# Reading an antibody interface with HmoA

The target is the heme-degrading monooxygenase HmoA from Pseudonocardiaceae: MDQNAGQDDGVTFINIFEIAREDVETFKVGWQQLAAIMAAAAGFRGAQLHEAVNDEARFQLVNIARWDSEQAWRDASTNPAMREAATRFGSDPSAPRPAQFPGLYRPTVAFTPES

The starting antibody Fv, with its heavy (HC) and light (LC) chains each numbered sequentially: VH: QVQLVQSGAEVKKPGASVKVSCKASGYSFWLYYIHWVRQAPGQGLEWVGWIDPLMGKTFYAQKFRGRVTMTRDTSISTAYMELSRLRSDDTAVYYCARFDFFFGFENFDYWGRGTLVTVSS VL: QAVLTQPPSVSGAPGQRVTISCTGSSSKIGGGYNVHWYQQLPGTAPKLLIYGNKQRPSGVPDRFSGSKSGTSASLAITGLQAEDEADYYCQSSDPSSGAAVFGGGTQLTVL

Co-folded model of the target and the binder:
Amino acid sequence: MDQNAGQDDGVTFINIFEIAREDVETFKVGWQQLAAIMAAAAGFRGAQLHEAVNDEARFQLVNIARWDSEQAWRDASTNPAMREAATRFGSDPSAPRPAQFPGLYRPTVAFTPES
Amino acid sequence: QVQLVQSGAEVKKPGASVKVSCKASGYSFWLYYIHWVRQAPGQGLEWVGWIDPLMGKTFYAQKFRGRVTMTRDTSISTAYMELSRLRSDDTAVYYCARFDFFFGFENFDYWGRGTLVTVSS
Amino acid sequence: QAVLTQPPSVSGAPGQRVTISCTGSSSKIGGGYNVHWYQQLPGTAPKLLIYGNKQRPSGVPDRFSGSKSGTSASLAITGLQAEDEADYYCQSSDPSSGAAVFGGGTQLTVL
Repeated sequence: MDQNAGQDDGVTFINIFEIAREDVETFKVGWQQLAAIMAAAAGFRGAQLHEAVNDEARFQLVNIARWDSEQAWRDASTNPAMREAATRFGSDPSAPRPAQFPGLYRPTVAFTPES
Repeated sequence: QVQLVQSGAEVKKPGASVKVSCKASGYSFWLYYIHWVRQAPGQGLEWVGWIDPLMGKTFYAQKFRGRVTMTRDTSISTAYMELSRLRSDDTAVYYCARFDFFFGFENFDYWGRGTLVTVSS
Repeated sequence: QAVLTQPPSVSGAPGQRVTISCTGSSSKIGGGYNVHWYQQLPGTAPKLLIYGNKQRPSGVPDRFSGSKSGTSASLAITGLQAEDEADYYCQSSDPSSGAAVFGGGTQLTVL
């Protein structure tokens, strides 16, 4: 029993999108289709796509996903079904193709509300 | 700024081996695959293979299987390609390139400057 | 296993429009695979010019454009300039293995 570990062993995947506001709704539809494949992957803990609260932000969409480990994320991201689906999404003429800024992070310092 | 800095030119005799290095900076080395691509004089681009720096997994073009080995050292953010039993037709510039596979973007967004390997008797 | 076919050379005069085709030898490009384009100036490494069929990276002039229809992709260069004289390669990837496939390259000459 390791009471001093502090944090879970999971990792946080964050992908930040520079996307035109008029493309946001179309992108969300495609993202949901890819997320359904991702959700079946071993070690997936959840993902939530966040939308900017107004149109002034440079980055209009942010995906925040939780995974059991770096390996779980890598295995899922390179799964043939996921890669084929992502290729189809990216090849759809109506699909937006925003600039992306992905990263993989560990939780480190946290603050929680007092009572 | 992303950079891929490759080792210098090499001259080898037939039957020897060569090991080319590719040092990455400006990004998380483990996040992206590194591919190796070569170009013989006056010829097009020829894909050699890739390495996943996170897991160390590799995949090689059939033409090079049994002669190529790709490795990495994550502590110094460096990928390596070693080609053995060299022949004169292995004379080429060998490039490393960063592979972007997120959301169907399966392209090479950054390239090293290349390493000329000359195989001559 | 996909093979990408490009014309070996194209030419144009300054100010003209040229196009470079990239055709798959199988239905895989027609099945939705992305096509990317690289410019290789003499003596230099390839540089990403177009990705995802039609997207331009920052710093690439808008006179370069890409398109894809059926089993074929096209790179168009308008307002042709002497500095555009280079080799151009298309590339796609096999989604099952991550293996890259390059076209044979097209030498653009500016007359």

Every structure and binding effect here comes from computation, and none has been measured.

## The heavy-chain loops

HC F103, in CDR-H3, rests against target F17, L34, F89 and Q100. Is HC F103R predicted to strengthen or weaken binding? It is predicted to weaken it greatly, so the starting design remains the reference, the best design so far. The mutant cannot be placed reliably on the target, probably because these mostly oily neighbors cannot compensate for burying a charge.

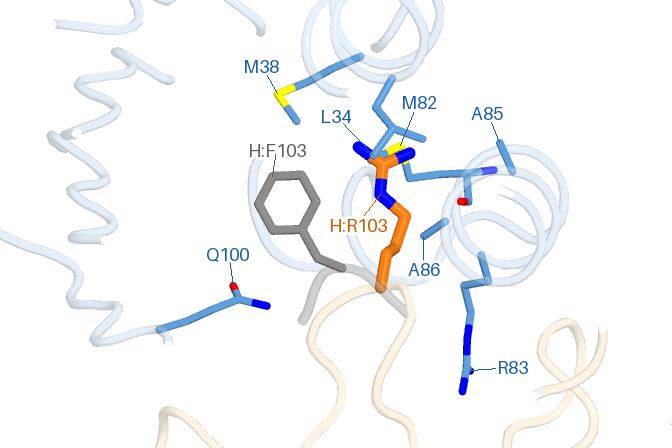
HC F103R is overlaid on the reference pose near target L34, A86 and Q100, with the old side chain gray, the new one orange and target residues blue. The close-ups each come from a single predicted structure, whose polar contacts are dashed; some don't hold up in repeat predictions, and the text doesn't count them.

HC Y32, in CDR-H1, only grazes target R74 and P102. What is the expected binding outcome of HC Y32K? Probably much diminished binding, and no dependable pose emerges. Lysine may be repelled by target R74, or the tyrosine ring may support the shape of its own loop. Light contact does not guarantee that a position is free to change.

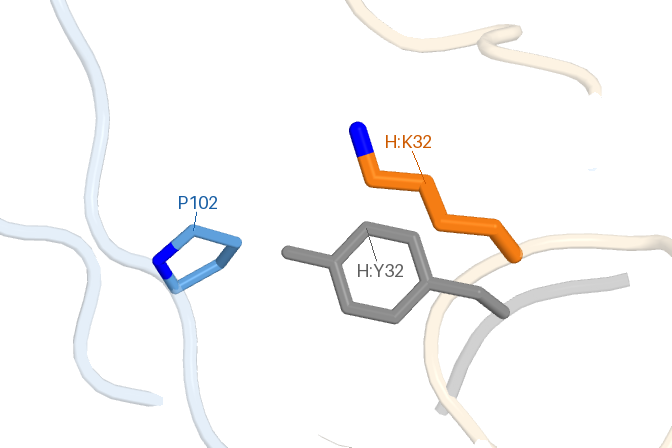
HC Y32K is shown beside target P102.

Return to HC F103 and its partners, target F17, L34, F89 and Q100. True or false: HC F103K makes a weaker binder? True, it is predicted to be far weaker, again without a trustworthy pose. Lysine and arginine fare alike, which suggests that a long carbon chain ending in a positive charge is no substitute for a ring in this hydrophobic pocket.

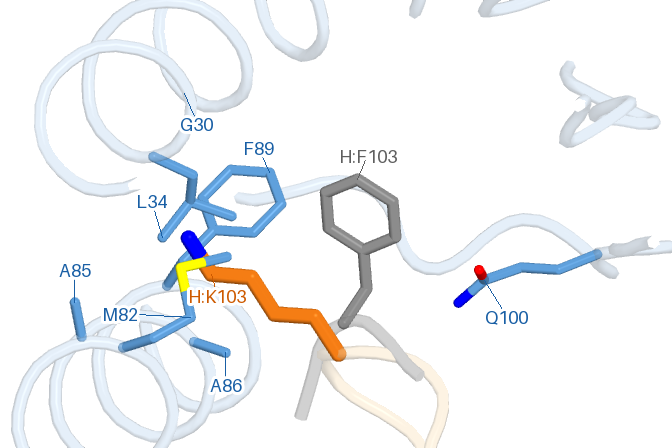
HC F103K is overlaid on the reference pose among target L34, F89 and Q100.

Next door, HC F102 lies against target F13, W73 and P102. In terms of binding, is HC F102M an improvement or a regression? A predicted regression, with the placement of the antibody uncertain. Methionine is also hydrophobic, so the likely missing ingredient is a flat, rigid face to set against the target's rings.

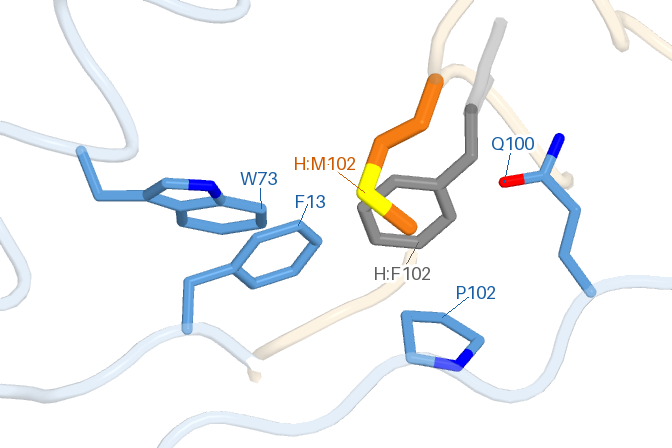
HC F102M is shown with target F13, W73, Q100 and P102.

HC L54, in CDR-H2, leans on target E70 and R74, while HC E106, in CDR-H3, forms a salt bridge with target R83. Would ordering HC L54E + HC E106L give us a better binder? No, the prediction is a much worse one, with no reliable structure to inspect. The new glutamate may repel target E70, and the new leucine cannot form a salt bridge, but this mutant cannot tell us which change matters more.

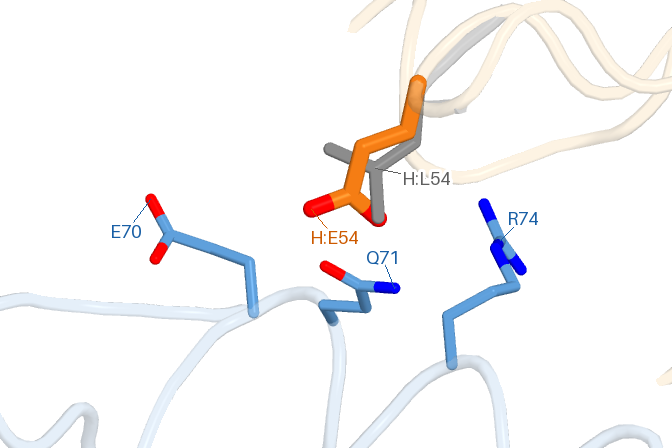
HC L54E is overlaid on the reference pose beside target E70, Q71 and R74.

## The light-chain loops and neighboring CDR-H3

LC Y33, in CDR-L1, sits against target T87. Is binding lost with LC Y33N? No, it is predicted to be preserved, and a tie leaves the reference in place. Asparagine merely brushes target T87 and S91, so the ring's contact seems to contribute little.

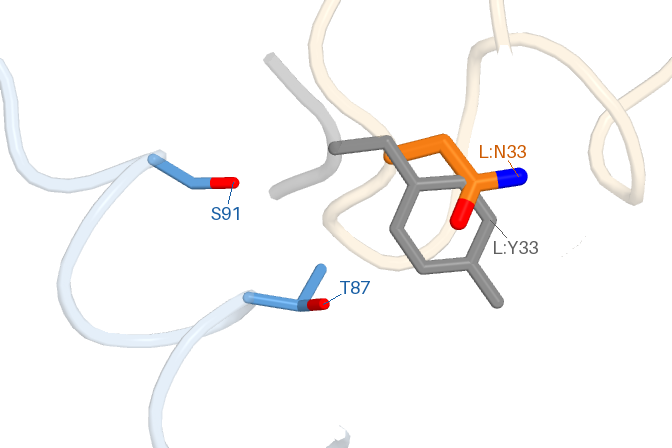
LC Y33N is shown with target T87 and S91.

LC S97, in CDR-L3, has only a glancing contact with target R83. Is LC S97R predicted to strengthen or weaken binding? Neither; predicted binding stays about the same, and the change is not kept. Arginine also scarcely reaches target R83. Two positive charges might repel, but this side chain probably has room to turn toward solvent.

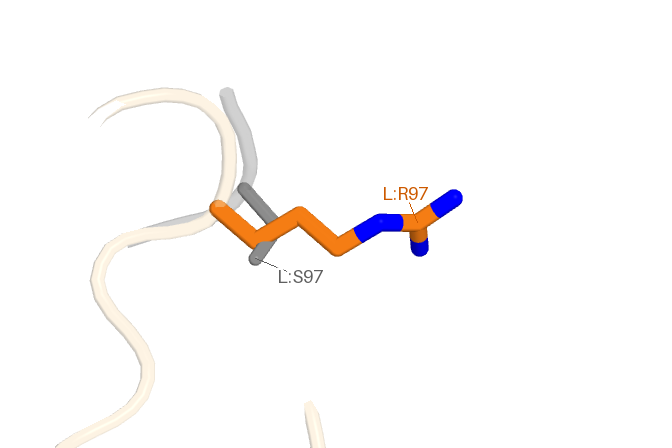
LC S97R is shown with no target residue near enough to be drawn.

HC F105, in CDR-H3, lies against target R97, and LC N34, in CDR-L1, hydrogen-bonds to target S91. What should we expect of HC F105W + LC N34D? Probably unchanged binding, so neither change carries forward.

The tryptophan reaches target R97, P98 and Q100, and the aspartate trades the hydrogen bond for a salt bridge to target R97. Elsewhere, HC F101 picks up target T78 while HC F103 loses target Q100. Gains and losses may cancel, but the separate effects of the changes are unknown.

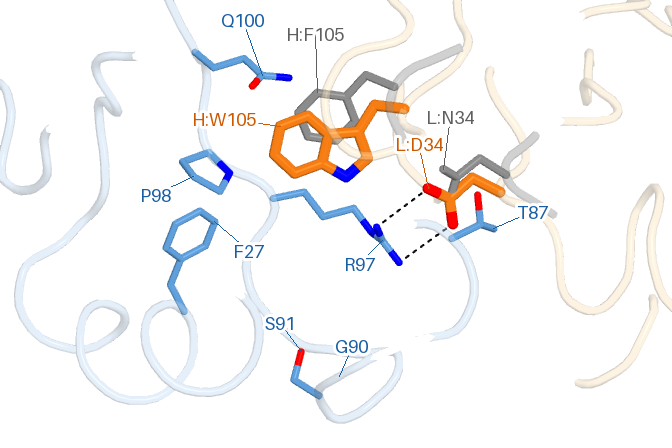
HC F105W + LC N34D is shown with target S91, R97, P98 and Q100.

LC G98, in CDR-L3, is just within reach of target R83. True or false: LC G98F weakens binding? False, the mutant is predicted to bind more strongly, and it becomes the reference. The new ring settles against target R83. Arginine offers a carbon stem and a flat charged head, both good partners for an aromatic ring, which plausibly explains the gain.

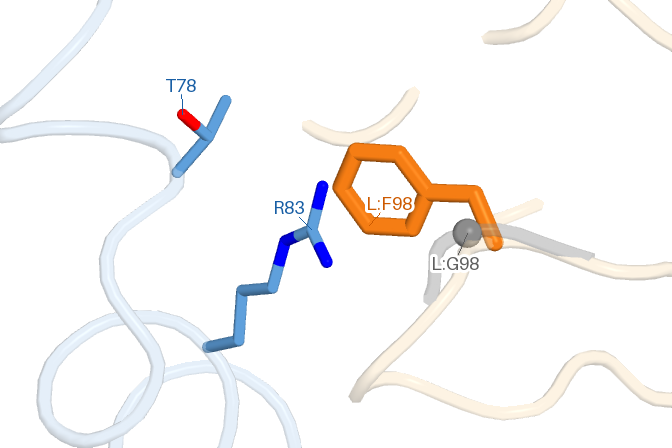
LC G98F is shown with target T78 and R83.

HC F105 still rests on target R97 in this reference. Is HC F105S an improvement or a regression? A large predicted improvement, and the serine is carried forward alongside LC F98.

Serine hardly meets target R97. HC W30 also loses its contact with target L104, and LC K54 its hydrogen bond to the backbone of target P93. These losses do not explain the gain. A small residue might let the loop settle more comfortably, though that is conjecture, since the larger tryptophan brings no net penalty when paired with LC N34D.

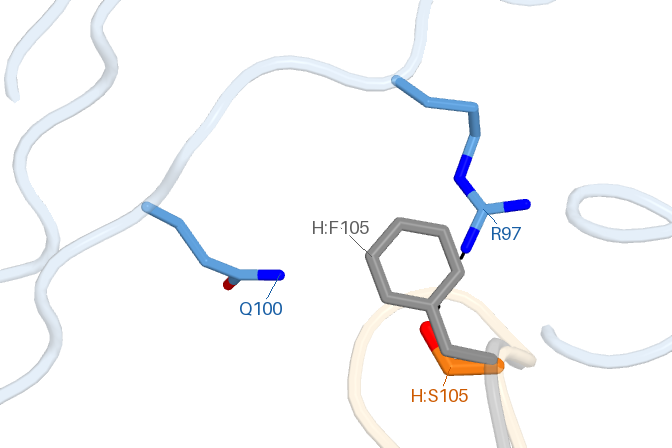
HC F105S is shown with target R97 and Q100.

## Around CDR-H2, CDR-L2 and CDR-L3

HC L54 now nestles among target E70, W73, R74 and L104. Would ordering HC L54Y give us a better binder than we have? No, the prediction is a worse one, so leucine stays.

Tyrosine contacts target E70, Q71 and R74 and hydrogen-bonds to the backbone of Q71. HC W30, HC Y33 and LC Y51 gain contacts too. However, HC D52 loses its close packing with target R74, and HC M55 loses target Q71 and R74. The bulkier ring probably displaces its neighbors in CDR-H2.

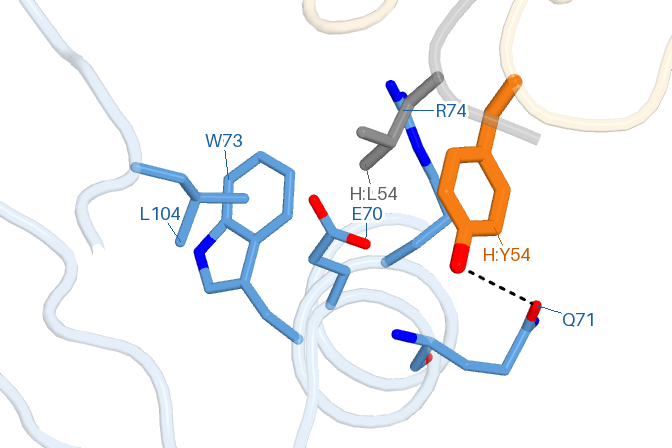
HC L54Y is shown with target E70, Q71, W73, R74 and L104.

LC K54, in CDR-L2, touches target P93, and LC F98 lies against target R83. Is binding lost with LC K54Y + LC F98W? No, predicted binding increases, and both changes enter the reference. Tyrosine keeps the contact with target P93, while tryptophan spans target T78 and R83. Aromatic rings pair well with proline, and tryptophan offers more surface than phenylalanine, so either change or both could be responsible.

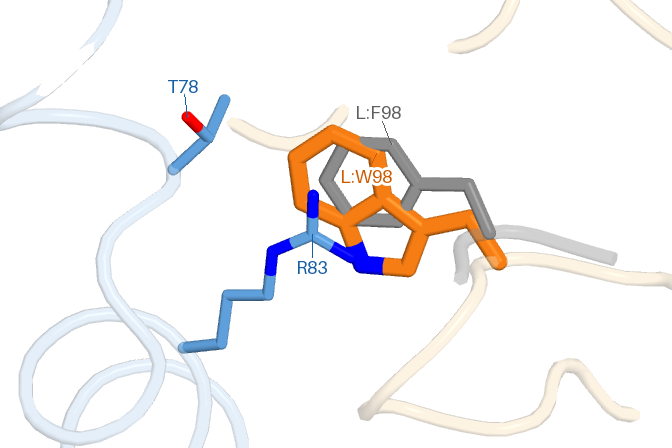
LC F98W is shown with target T78 and R83.

With that light chain in place, HC L54 contacts target E70, W73 and R74. Is HC L54Y predicted to strengthen or weaken binding in this setting? To weaken it, as before. The hydrogen bond to the backbone of target Q71 reappears, and HC D52 and HC M55 lose the same packing. The repetition suggests a local problem of fit that an added hydrogen bond does not repay.

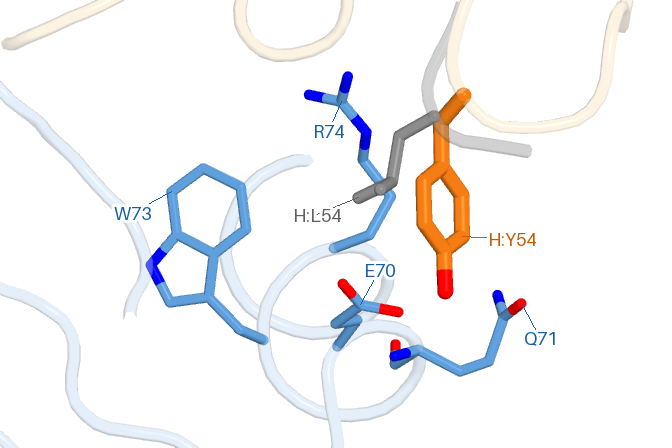
HC L54Y is shown with target E70, Q71, W73 and R74.

## The surfaces around target R74 and R83

HC L31, in CDR-H1, fits against target W73, P102, G103 and L104, and its backbone hydrogen-bonds to target R74. What is the expected outcome of HC L31E? Probably sharply diminished binding, and the complex can no longer be modelled with confidence. Although target R74 is nearby, the side chain's own surroundings are largely nonpolar, and a carboxylate would likely shed water there for little return.

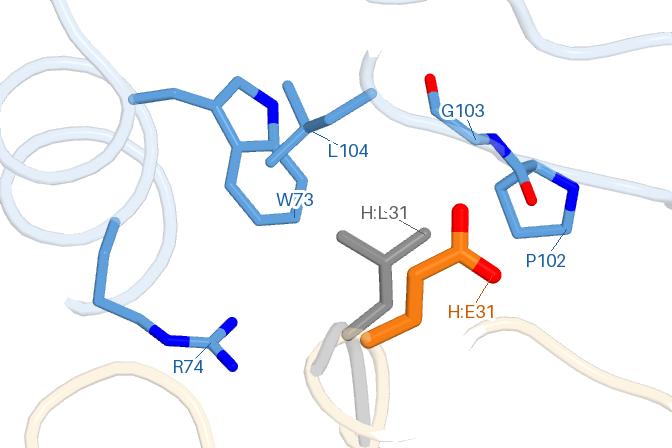
HC L31E is overlaid on the reference pose near target W73, R74, P102 and L104.

LC W98 covers target T78 and R83. True or false: LC W98L makes a weaker binder? True, predicted binding falls, and tryptophan stays. Leucine keeps target R83 but gives up T78. HC E106 gains a salt bridge to target R83, while LC N34 loses its contacts with target T87 and S91, and LC P95 loses target T87. The broad ring may help seat the surrounding light-chain loops.

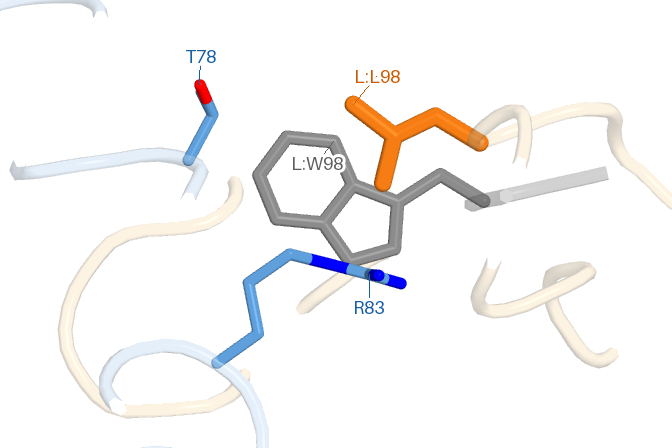
LC W98L is shown with target T78 and R83.

HC L54 remains against target E70, W73 and R74. Is HC L54K an improvement or a regression over the reference? A severe predicted regression, with no credible pose. Lysine could in principle pair with target E70, but it would also sit near target R74. The site seems to prefer a compact, neutral side chain against the nonpolar parts of these residues.

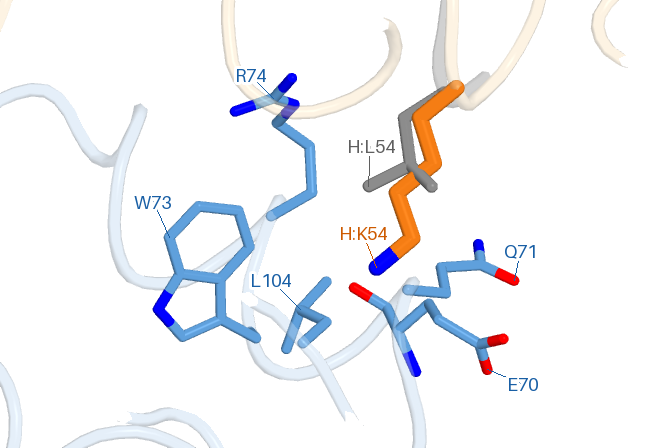
HC L54K is overlaid on the reference pose near target E70, W73 and R74.

## The whole interface

The best design of the series differs from the start by HC F105S + LC K54Y + LC G98W. It is predicted to bind far better, and its interface is modelled with confidence.

Its sequence is: VH: QVQLVQSGAEVKKPGASVKVSCKASGYSFWLYYIHWVRQAPGQGLEWVGWIDPLMGKTFYAQKFRGRVTMTRDTSISTAYMELSRLRSDDTAVYYCARFDFFFGSENFDYWGRGTLVTVSS VL: QAVLTQPPSVSGAPGQRVTISCTGSSSKIGGGYNVHWYQQLPGTAPKLLIYGNYQRPSGVPDRFSGSKSGTSASLAITGLQAEDEADYYCQSSDPSSWAAVFGGGTQLTVL

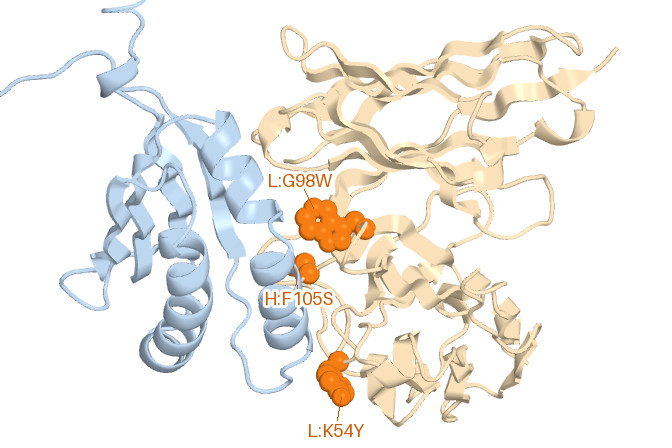
The whole final complex is shown with the target pale blue, the binder pale orange and the side chains that differ from the start as orange spheres.

So what does HmoA want from a binder? The predictions favor a hydrophobic core supplied by the heavy chain. Aromatic HC F103 sits among target F17, F27, W31, L34 and F89, and aromatic HC F102 meets target F13, W73 and P102. Leucines suit HC 31 and HC 54, beside target W73 and R74, and tyrosine suits HC 32. HC D52 keeps its salt bridge to target R74, though no mutant tests its worth.

Around that core, the predictions favor a broad aromatic side chain at LC 98 against target T78 and R83, and serine over phenylalanine at HC 105. Tyrosine at LC 54 is supported only as part of a pair, while LC 33 and LC 97 tolerate the changes tried.

They disfavor positive charge at HC 32, HC 54 and HC 103, negative charge at HC 31, a bulky ring at HC 54, and giving up the ring at HC 102 or LC 98. Added contacts alone are a poor guide to predicted binding, so judge each change by what happens to its neighbors as well.